# Side-chain changes in a nanobody designed against an ArnR1-like protein

The target is an ArnR1-like winged helix-turn-helix domain-containing protein from Nitrosopumilus ureiphilus.

Target sequence: MSKKGFYDIFEYLMKHESMYYNEILKYAQNNKIVDSRASITTMLNWMVSFGLLERHEITDVRPMRTKYNVSKKGQSALNKIKSVDL

Starting nanobody, numbered sequentially along the chain: DVQLVESGGGLVHPGGSLRLSCAASGRTSSIYTMGWFRQAPGKDREFVAAILWSDGKTYYADSVQGRFTISRDNDKNSVYLQMNSLKPEDTAVYYCAANSLDFLDLGEESFDYWGRGTQVTVSS

Backbone model:
């Protein structure tokens, strides 16, 4: 379940150039991928720390928001996983 | 978890001042941002002000910039909202909010913990 939830979020992020934190949260909640907001936040923090996502603070919107995109490393990692077995 | 208790609301004449307080308790070491939102009757809840716990950097909605000041007391796990030059438009229930993110996001959706609110009424 959490492994499947991870791939669902990762693939969703791959479909978009970038996504705001609240958009990722809404997707995860609407699709019942996780039980809590803390779980999504922990997953995103983990993915950033492993270099799979890049995190950007967006200061030209009000209030200030955070945006994510899949890194080149993350794109390669997901493509490799999909070519072997999901 | 974190519990938040607001105080300091009340009735004040236009041009007056109020100071709101919010005391945090529980797992307060996880707090990253604390702040205030408000909700007027018939309107969506809106961001008012926030303060970063680590460095004290502050953020304000345009509608309150220059009139409201957010501050913190690290020893008491508390934040304060000094509201000066109050207008009838500031009438709302004011909610204290906190999150435990590792990054800055001030959207309502990013706040995990909420107080029950305190009423502020600005009227003649």
């Amino acid at each position: 379940m959490s492994k499947k939830g991870f791939y669902d979020i990762f693939e969703y992020l791959m479909k978009h150039e970038s996504m705001y934190y609240n958009e990722i949260l809404k997707y995860a909640q609407n699709n019942k991928i996780v039980d809590s907001r803390a779980s999504i936040t922990t997953m995103l923090n983990w993915m950033v720390s492993f270099g799979l996502l890049e995190r950007h603070e967006i200061t030209d919107v009000r209030p200030m928001r955070t945006k994510y995109n899949v890194s080149k490393k993350g794109q390669s990692a997901l493509n490799k996983i999909k070519s072997v077995d999901l | 978890d974190v519990q938040l208790v607001e105080s300091g609301g009340g009735l004040v004449h236009p041009g007056g001042s109020l100071r709101l307080s919010c005391a945090a308790s529980g797992r307060t070491s996880s707090i990253y941002t604390m702040g205030w939102f408000r909700q007027a009757p018939g309107k969506d809840r809106e961001f008012v002000a926030a303060i970063l716990w680590s460095d004290g950097k502050t953020y304000y909605a345009d509608s309150v910039q220059g009139r409201f000041t957010i501050s913190r007391d690290n020893d008491k796990n508390s934040v304060y909202l000094q509201m000066n030059s109050l207008k009838p438009e500031d009438t709302a229930v004011y909610y204290c909010a906190a999150n435990s993110l590792d990054f800055l996001d001030l959207g309502e959706e990013s706040f995990d913990y909420w107080g029950r609110g305190t009423q502020v009424t600005v009227s003649s």

All structures and binding outcomes here are computed, not measured.

## 1. L104Q/G107Y

The model indicates that L104Q/G107Y weakens the interface. In the binder's CDR3, L104 rests against target E57 and M64, while G107 only grazes target P63, M64 and R65. The variant has no reliable pose, so the cost could lie in glutamine's polarity, tyrosine's bulk or both.

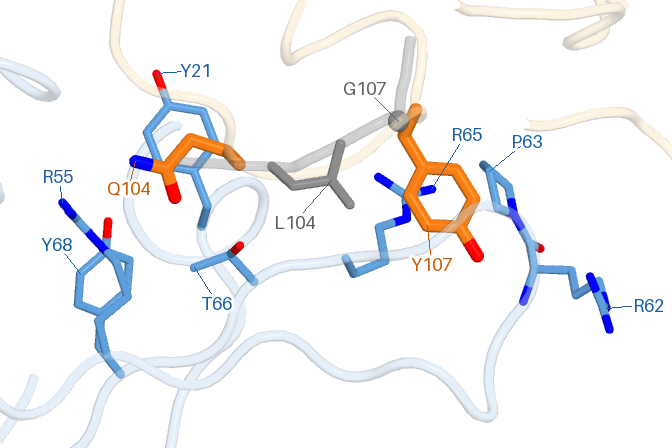
L104Q/G107Y overlaid on the earlier pose near target P63, R65 and T66, with old side chains gray, new ones orange and target residues blue. These views use one predicted model apiece and draw its polar contacts as dashes; the text goes by what most predictions agree on, which may be fewer bonds.

## 2. D105G/E109D

D105G/E109D is predicted to impair binding severely. The binder's D105 lies against target R65 and hydrogen-bonds to the target backbone at T66, and its E109 forms a salt bridge with R65. Removing one carboxylate and shortening the other's reach may undo this arrangement, although no dependable pose confirms it.

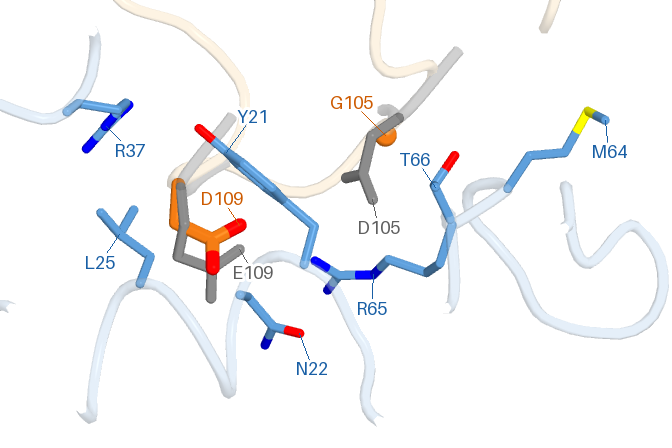
D105G/E109D overlaid on the earlier pose near target N22, R65 and T66.

## 3. L104E/G107D

When L104E/G107D is modeled, binding appears far weaker, and the binder's placement is uncertain. An acid replacing leucine would face the target's acidic E57 and nonpolar M64, plausibly a poor match for both. The aspartate's share of the loss is unknown.

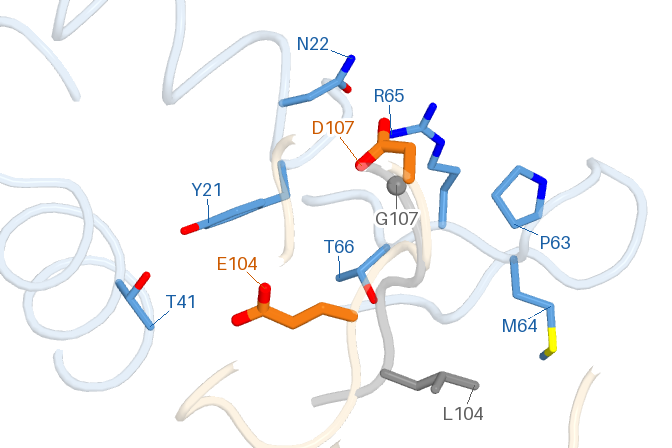
L104E/G107D overlaid on the earlier pose near target P63, M64 and R65.

## 4. L101Y/L104D/L106F

Predicted affinity with L101Y/L104D/L106F falls far below that of the current lead. The three CDR3 leucines cover target T41, E57 with M64, and P63, respectively. Two larger rings and a charge may disrupt this packing, but no clear pose emerges to show how.

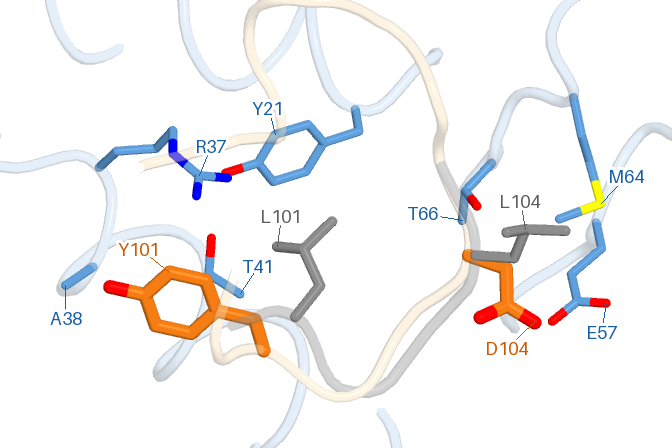
L101Y and L104D with target T41, E57 and M64.

## 5. D105A/G107L/S110G

Given D105A/G107L/S110G, the binder is expected to bind much worse. Alanine cannot make D105's side-chain hydrogen bond to target T66, and glycine removes the serine that touches target Y21. With leucine added too and the pose unresolved, the effects cannot be separated.

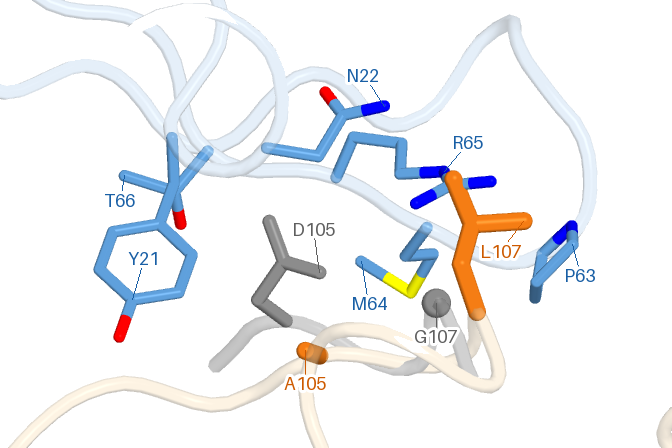
D105A and G107L overlaid on the earlier pose near target Y21, R65 and T66.

## 6. Y59L/D105N/D112L

According to the model, Y59L/D105N/D112L greatly weakens the interface, leaving no trustworthy pose. The binder's Y59, in CDR2, lies against target M64, and its D112 forms a salt bridge with target R37. Asparagine keeps D105's shape, so losing the charge beside target R65 may matter, though the other changes could also be responsible.

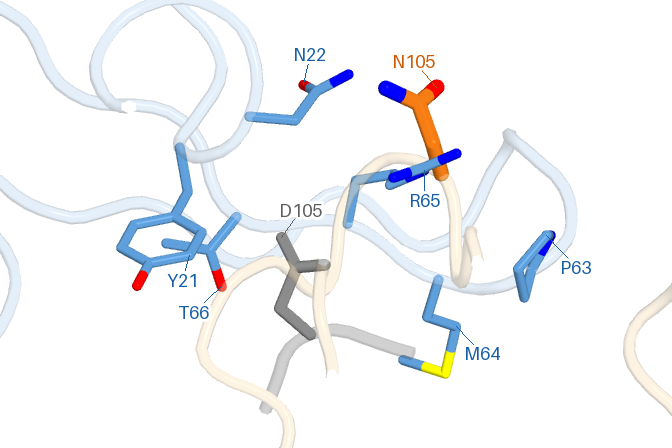
D105N overlaid on the earlier pose near target R65 and T66.

## 7. D112G

D112G makes little difference to predicted binding and is not carried forward. The salt bridge to target R37 disappears, as does the backbone hydrogen bond from the binder's F111 to that arginine. These contacts seem dispensable, perhaps because water competes well for exposed polar groups.

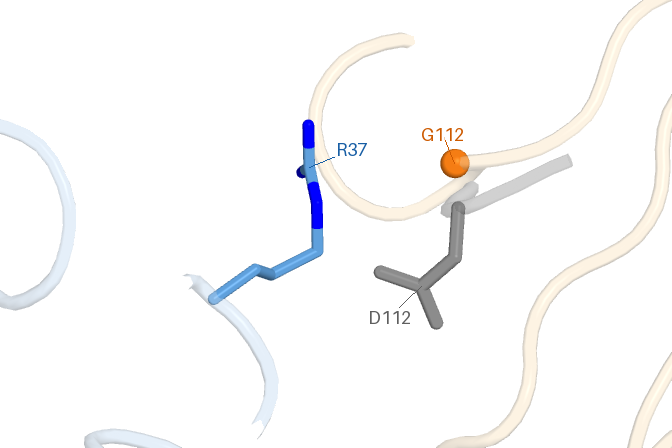
D112G with target R37.

## 8. L104M

Modeled alone, L104M appears to impair binding, and the pose becomes uncertain. Methionine is hydrophobic too, but longer and unbranched. This suggests that the site beside target E57 and M64 suits leucine's particular shape.

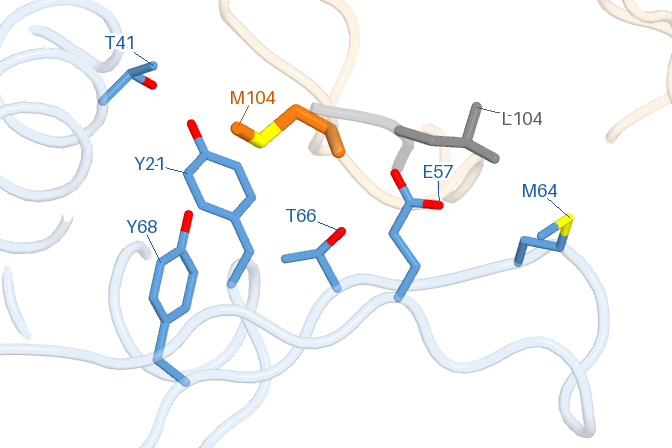
L104M overlaid on the earlier pose near target E57, M64 and T66.

## 9. L101T/F103Y

For L101T/F103Y, computed affinity declines steeply from the current lead. The binder's F103 sits among target Y21, T41, R55 and T66, with its L101 also touching T41. Threonine offers less nonpolar surface and tyrosine adds a hydroxyl, and without a settled pose either could explain the loss.

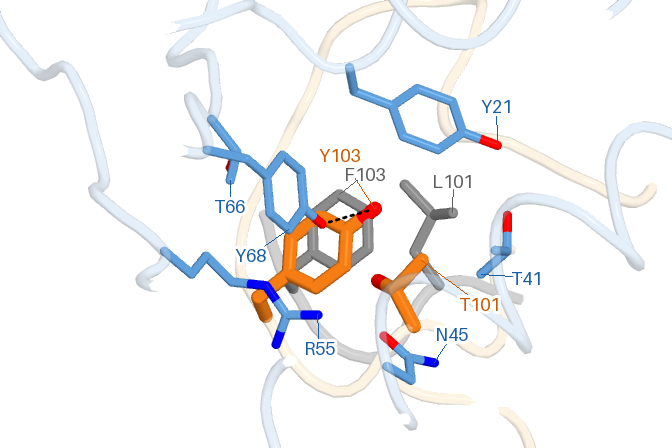
L101T/F103Y with target Y21, T41, R55 and T66.

## 10. L104D

With L104D alone, the binder is predicted to bind worse, and it cannot be placed reliably. Aspartate presumably gives up leucine's packing against target M64 while bringing negative charge toward E57. The milder decline than in trial 4 suggests that the other changes there added to the cost.

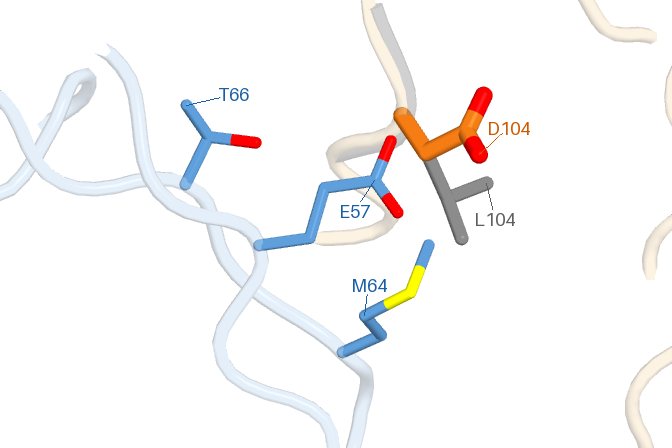
L104D with target E57, M64 and T66.

## 11. F103Y

The model has F103Y weakening the interface sharply, with no convincing pose. One added hydroxyl is thus enough for a decline like that in trial 9. The pocket lined by target Y21, T41, R55 and T66 may lack the room or a hydrogen-bonding partner for it.

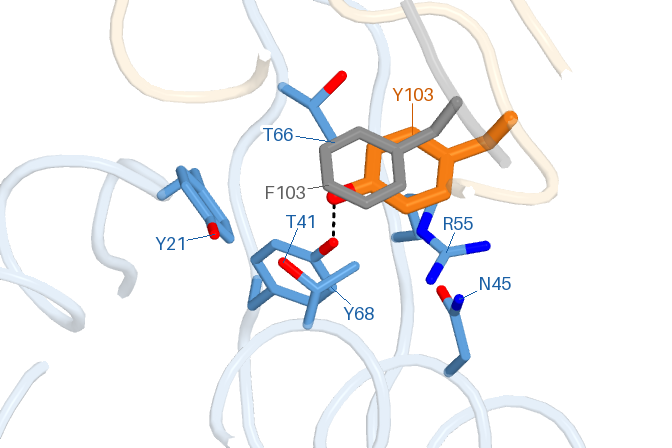
F103Y with target Y21, T41, R55 and T66.

## 12. G107M

G107M is predicted to improve binding, and it becomes the current lead. Where glycine scarcely reached the target, methionine lies against N22, P63 and R65, plausibly filling unused space. The binder's L101 and D105 also gain contact with target Y21, and its D102 forms a salt bridge with target R55. Together these seem to outweigh the loss of binder L106's contact with P63 and binder E109's salt bridge to R65.

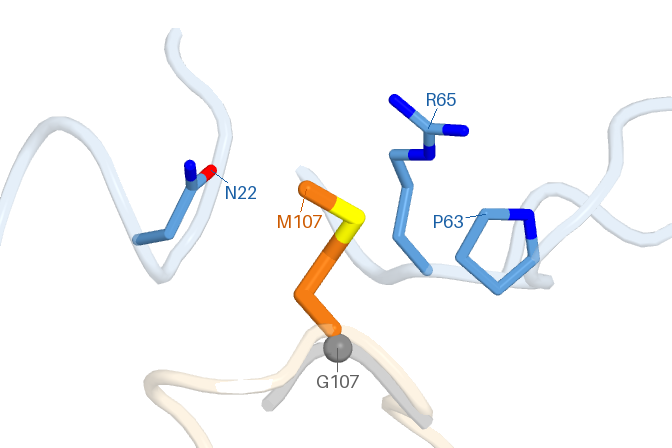
G107M with target N22, P63 and R65.

## 13. F103Q/L106I/F111H

In the model, F103Q/L106I/F111H appears to impair binding heavily, and the pose is undetermined. The binder's L106 and F111 engage target M64 and R37 through backbone hydrogen bonds, which new side chains could in principle preserve. Suspicion therefore falls on the polar glutamine in the phenylalanine pocket, though it is not tested alone.

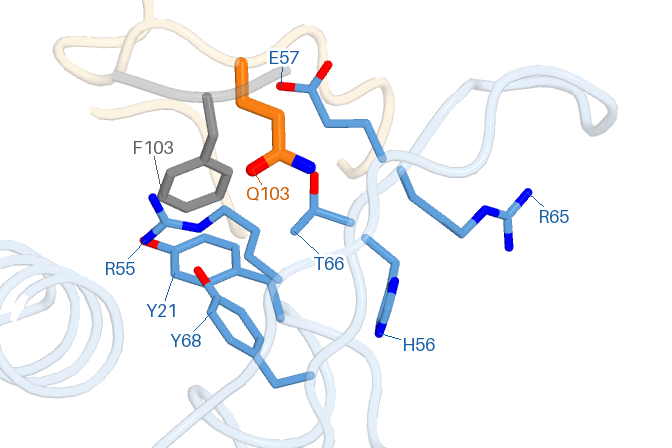
F103Q overlaid on the earlier pose near target Y21, R55 and T66.

## 14. F103E

Expected affinity with F103E drops far below the current lead's, again without a reliable pose. The ring that rests against target Y21, R55 and T66 gives way to a carboxylate. Any attraction to R55 seems unable to repay the lost packing and the cost of burying a charge.

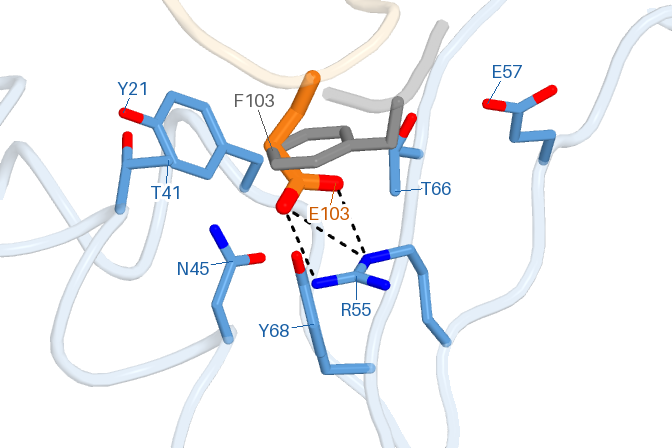
F103E with target Y21, R55 and T66.

## 15. T33I/F103I

If the binder carries T33I/F103I, it is expected to bind better, and this variant becomes the current lead. Its I103 packs against target Y21, T41 and T66, suggesting that the pocket accepts a nonpolar side chain without a ring. The binder's N99 gains a hydrogen bond to target R37 and its L101 shifts from target Y21 toward R37 and A38, while the salt bridge from binder D102 to R55 is lost.

Position 33, in CDR1, has no lasting target contact before or after, so contacts do not explain its role. Neither change can be credited alone.

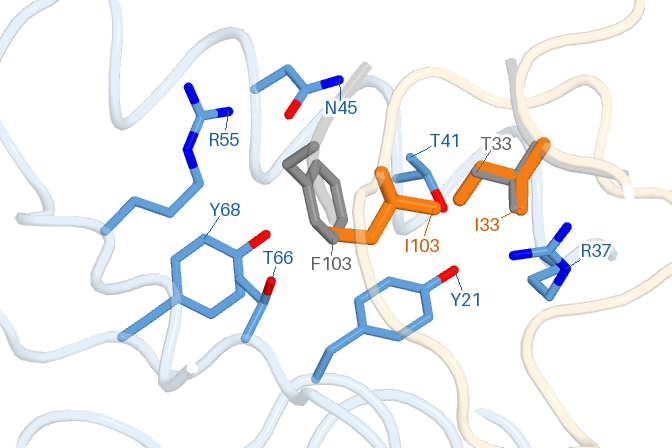
T33I/F103I with target Y21, R37, T41 and T66.

## 16. I103Q/L106M/E109I

The model predicts that I103Q/L106M/E109I weakens the interface greatly. The pose shifts, and binder Q103 keeps target Y21 and hydrogen-bonds to Y68 but leaves T41 and T66. The binder's M106 reaches target P63, and its I109 lies against target N22, L25 and K26. However, binder N99, L101 and D102 lose contacts with target R37, T41 and N45, respectively. The new contacts apparently cannot compensate, which is consistent with position 103 needing a nonpolar side chain.

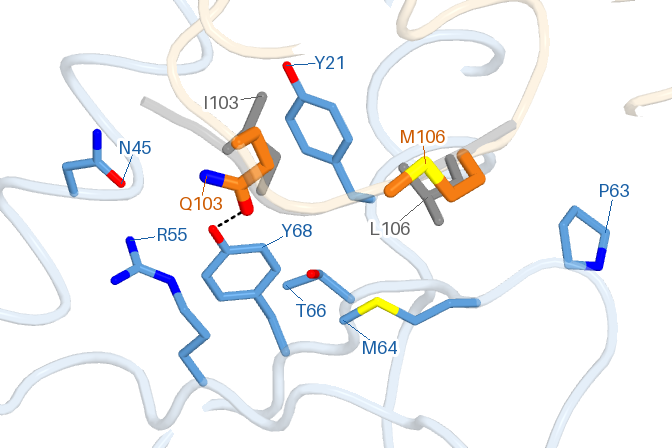
I103Q and L106M with target Y21, P63, M64 and Y68.

## 17. I103F/M107A/D112F

I103F/M107A/D112F improves predicted binding, and it becomes the current lead. The restored phenylalanine reaches target R55 as well as Y21, T41 and T66. The binder's A107 touches target N22 and R65, so a methyl group may suffice there, and its F112 packs against target R37 in place of the salt bridge.

The binder's L101 returns to target Y21, its D102 regains the salt bridge with R55, and its L104 recovers a backbone hydrogen bond to E57. Contacts from binder F47 to P63 and from binder N99 and L101 to R37 are lost. The gain belongs to the three changes together.

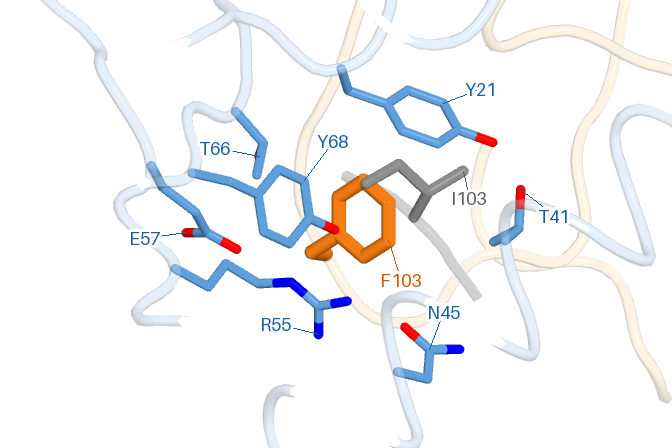
I103F with target Y21, T41, R55 and T66.

## What the predictions favor

The best design overall comes from trial 17 and differs from the start by T33I/G107A/D112F. It is predicted to bind far better than the starting nanobody, although its modeled interface is only moderately confident.

Final sequence: DVQLVESGGGLVHPGGSLRLSCAASGRTSSIYIMGWFRQAPGKDREFVAAILWSDGKTYYADSVQGRFTISRDNDKNSVYLQMNSLKPEDTAVYYCAANSLDFLDLAEESFFYWGRGTQVTVSS

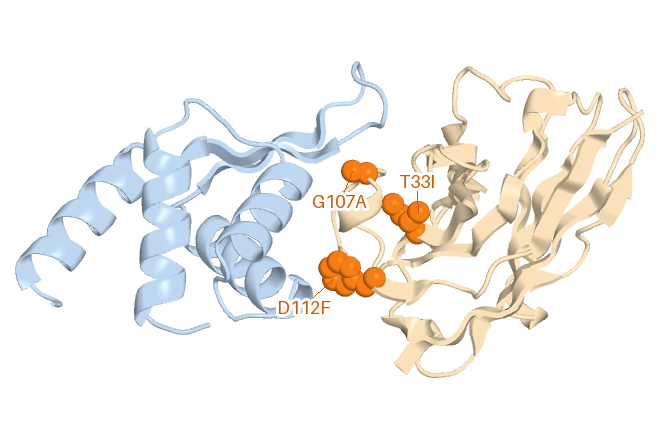
The final complex, with the target pale blue, the binder pale orange and side chains that differ from the start as orange spheres.

CDR3 carries most of the interface. The predictions favor phenylalanine or isoleucine at binder position 103, against target Y21, T41 and T66, and leucine at 104, beside target E57 and M64. They also favor keeping the binder's D105 near target R65 and T66, though it is only ever changed in combination. Backbone hydrogen bonds from binder L104 and L106 hold the loop against target E57, M64 and T66, while binder D62, D102 and E109 pair with target R62, R55 and K26.

At binder position 107, the predictions favor methionine over glycine, and alanine serves in the final combination. Position 112 appears not to need a charge opposite target R37. The changes to avoid are polar or charged groups at 103, even tyrosine's hydroxyl, and replacement of L104, even by methionine.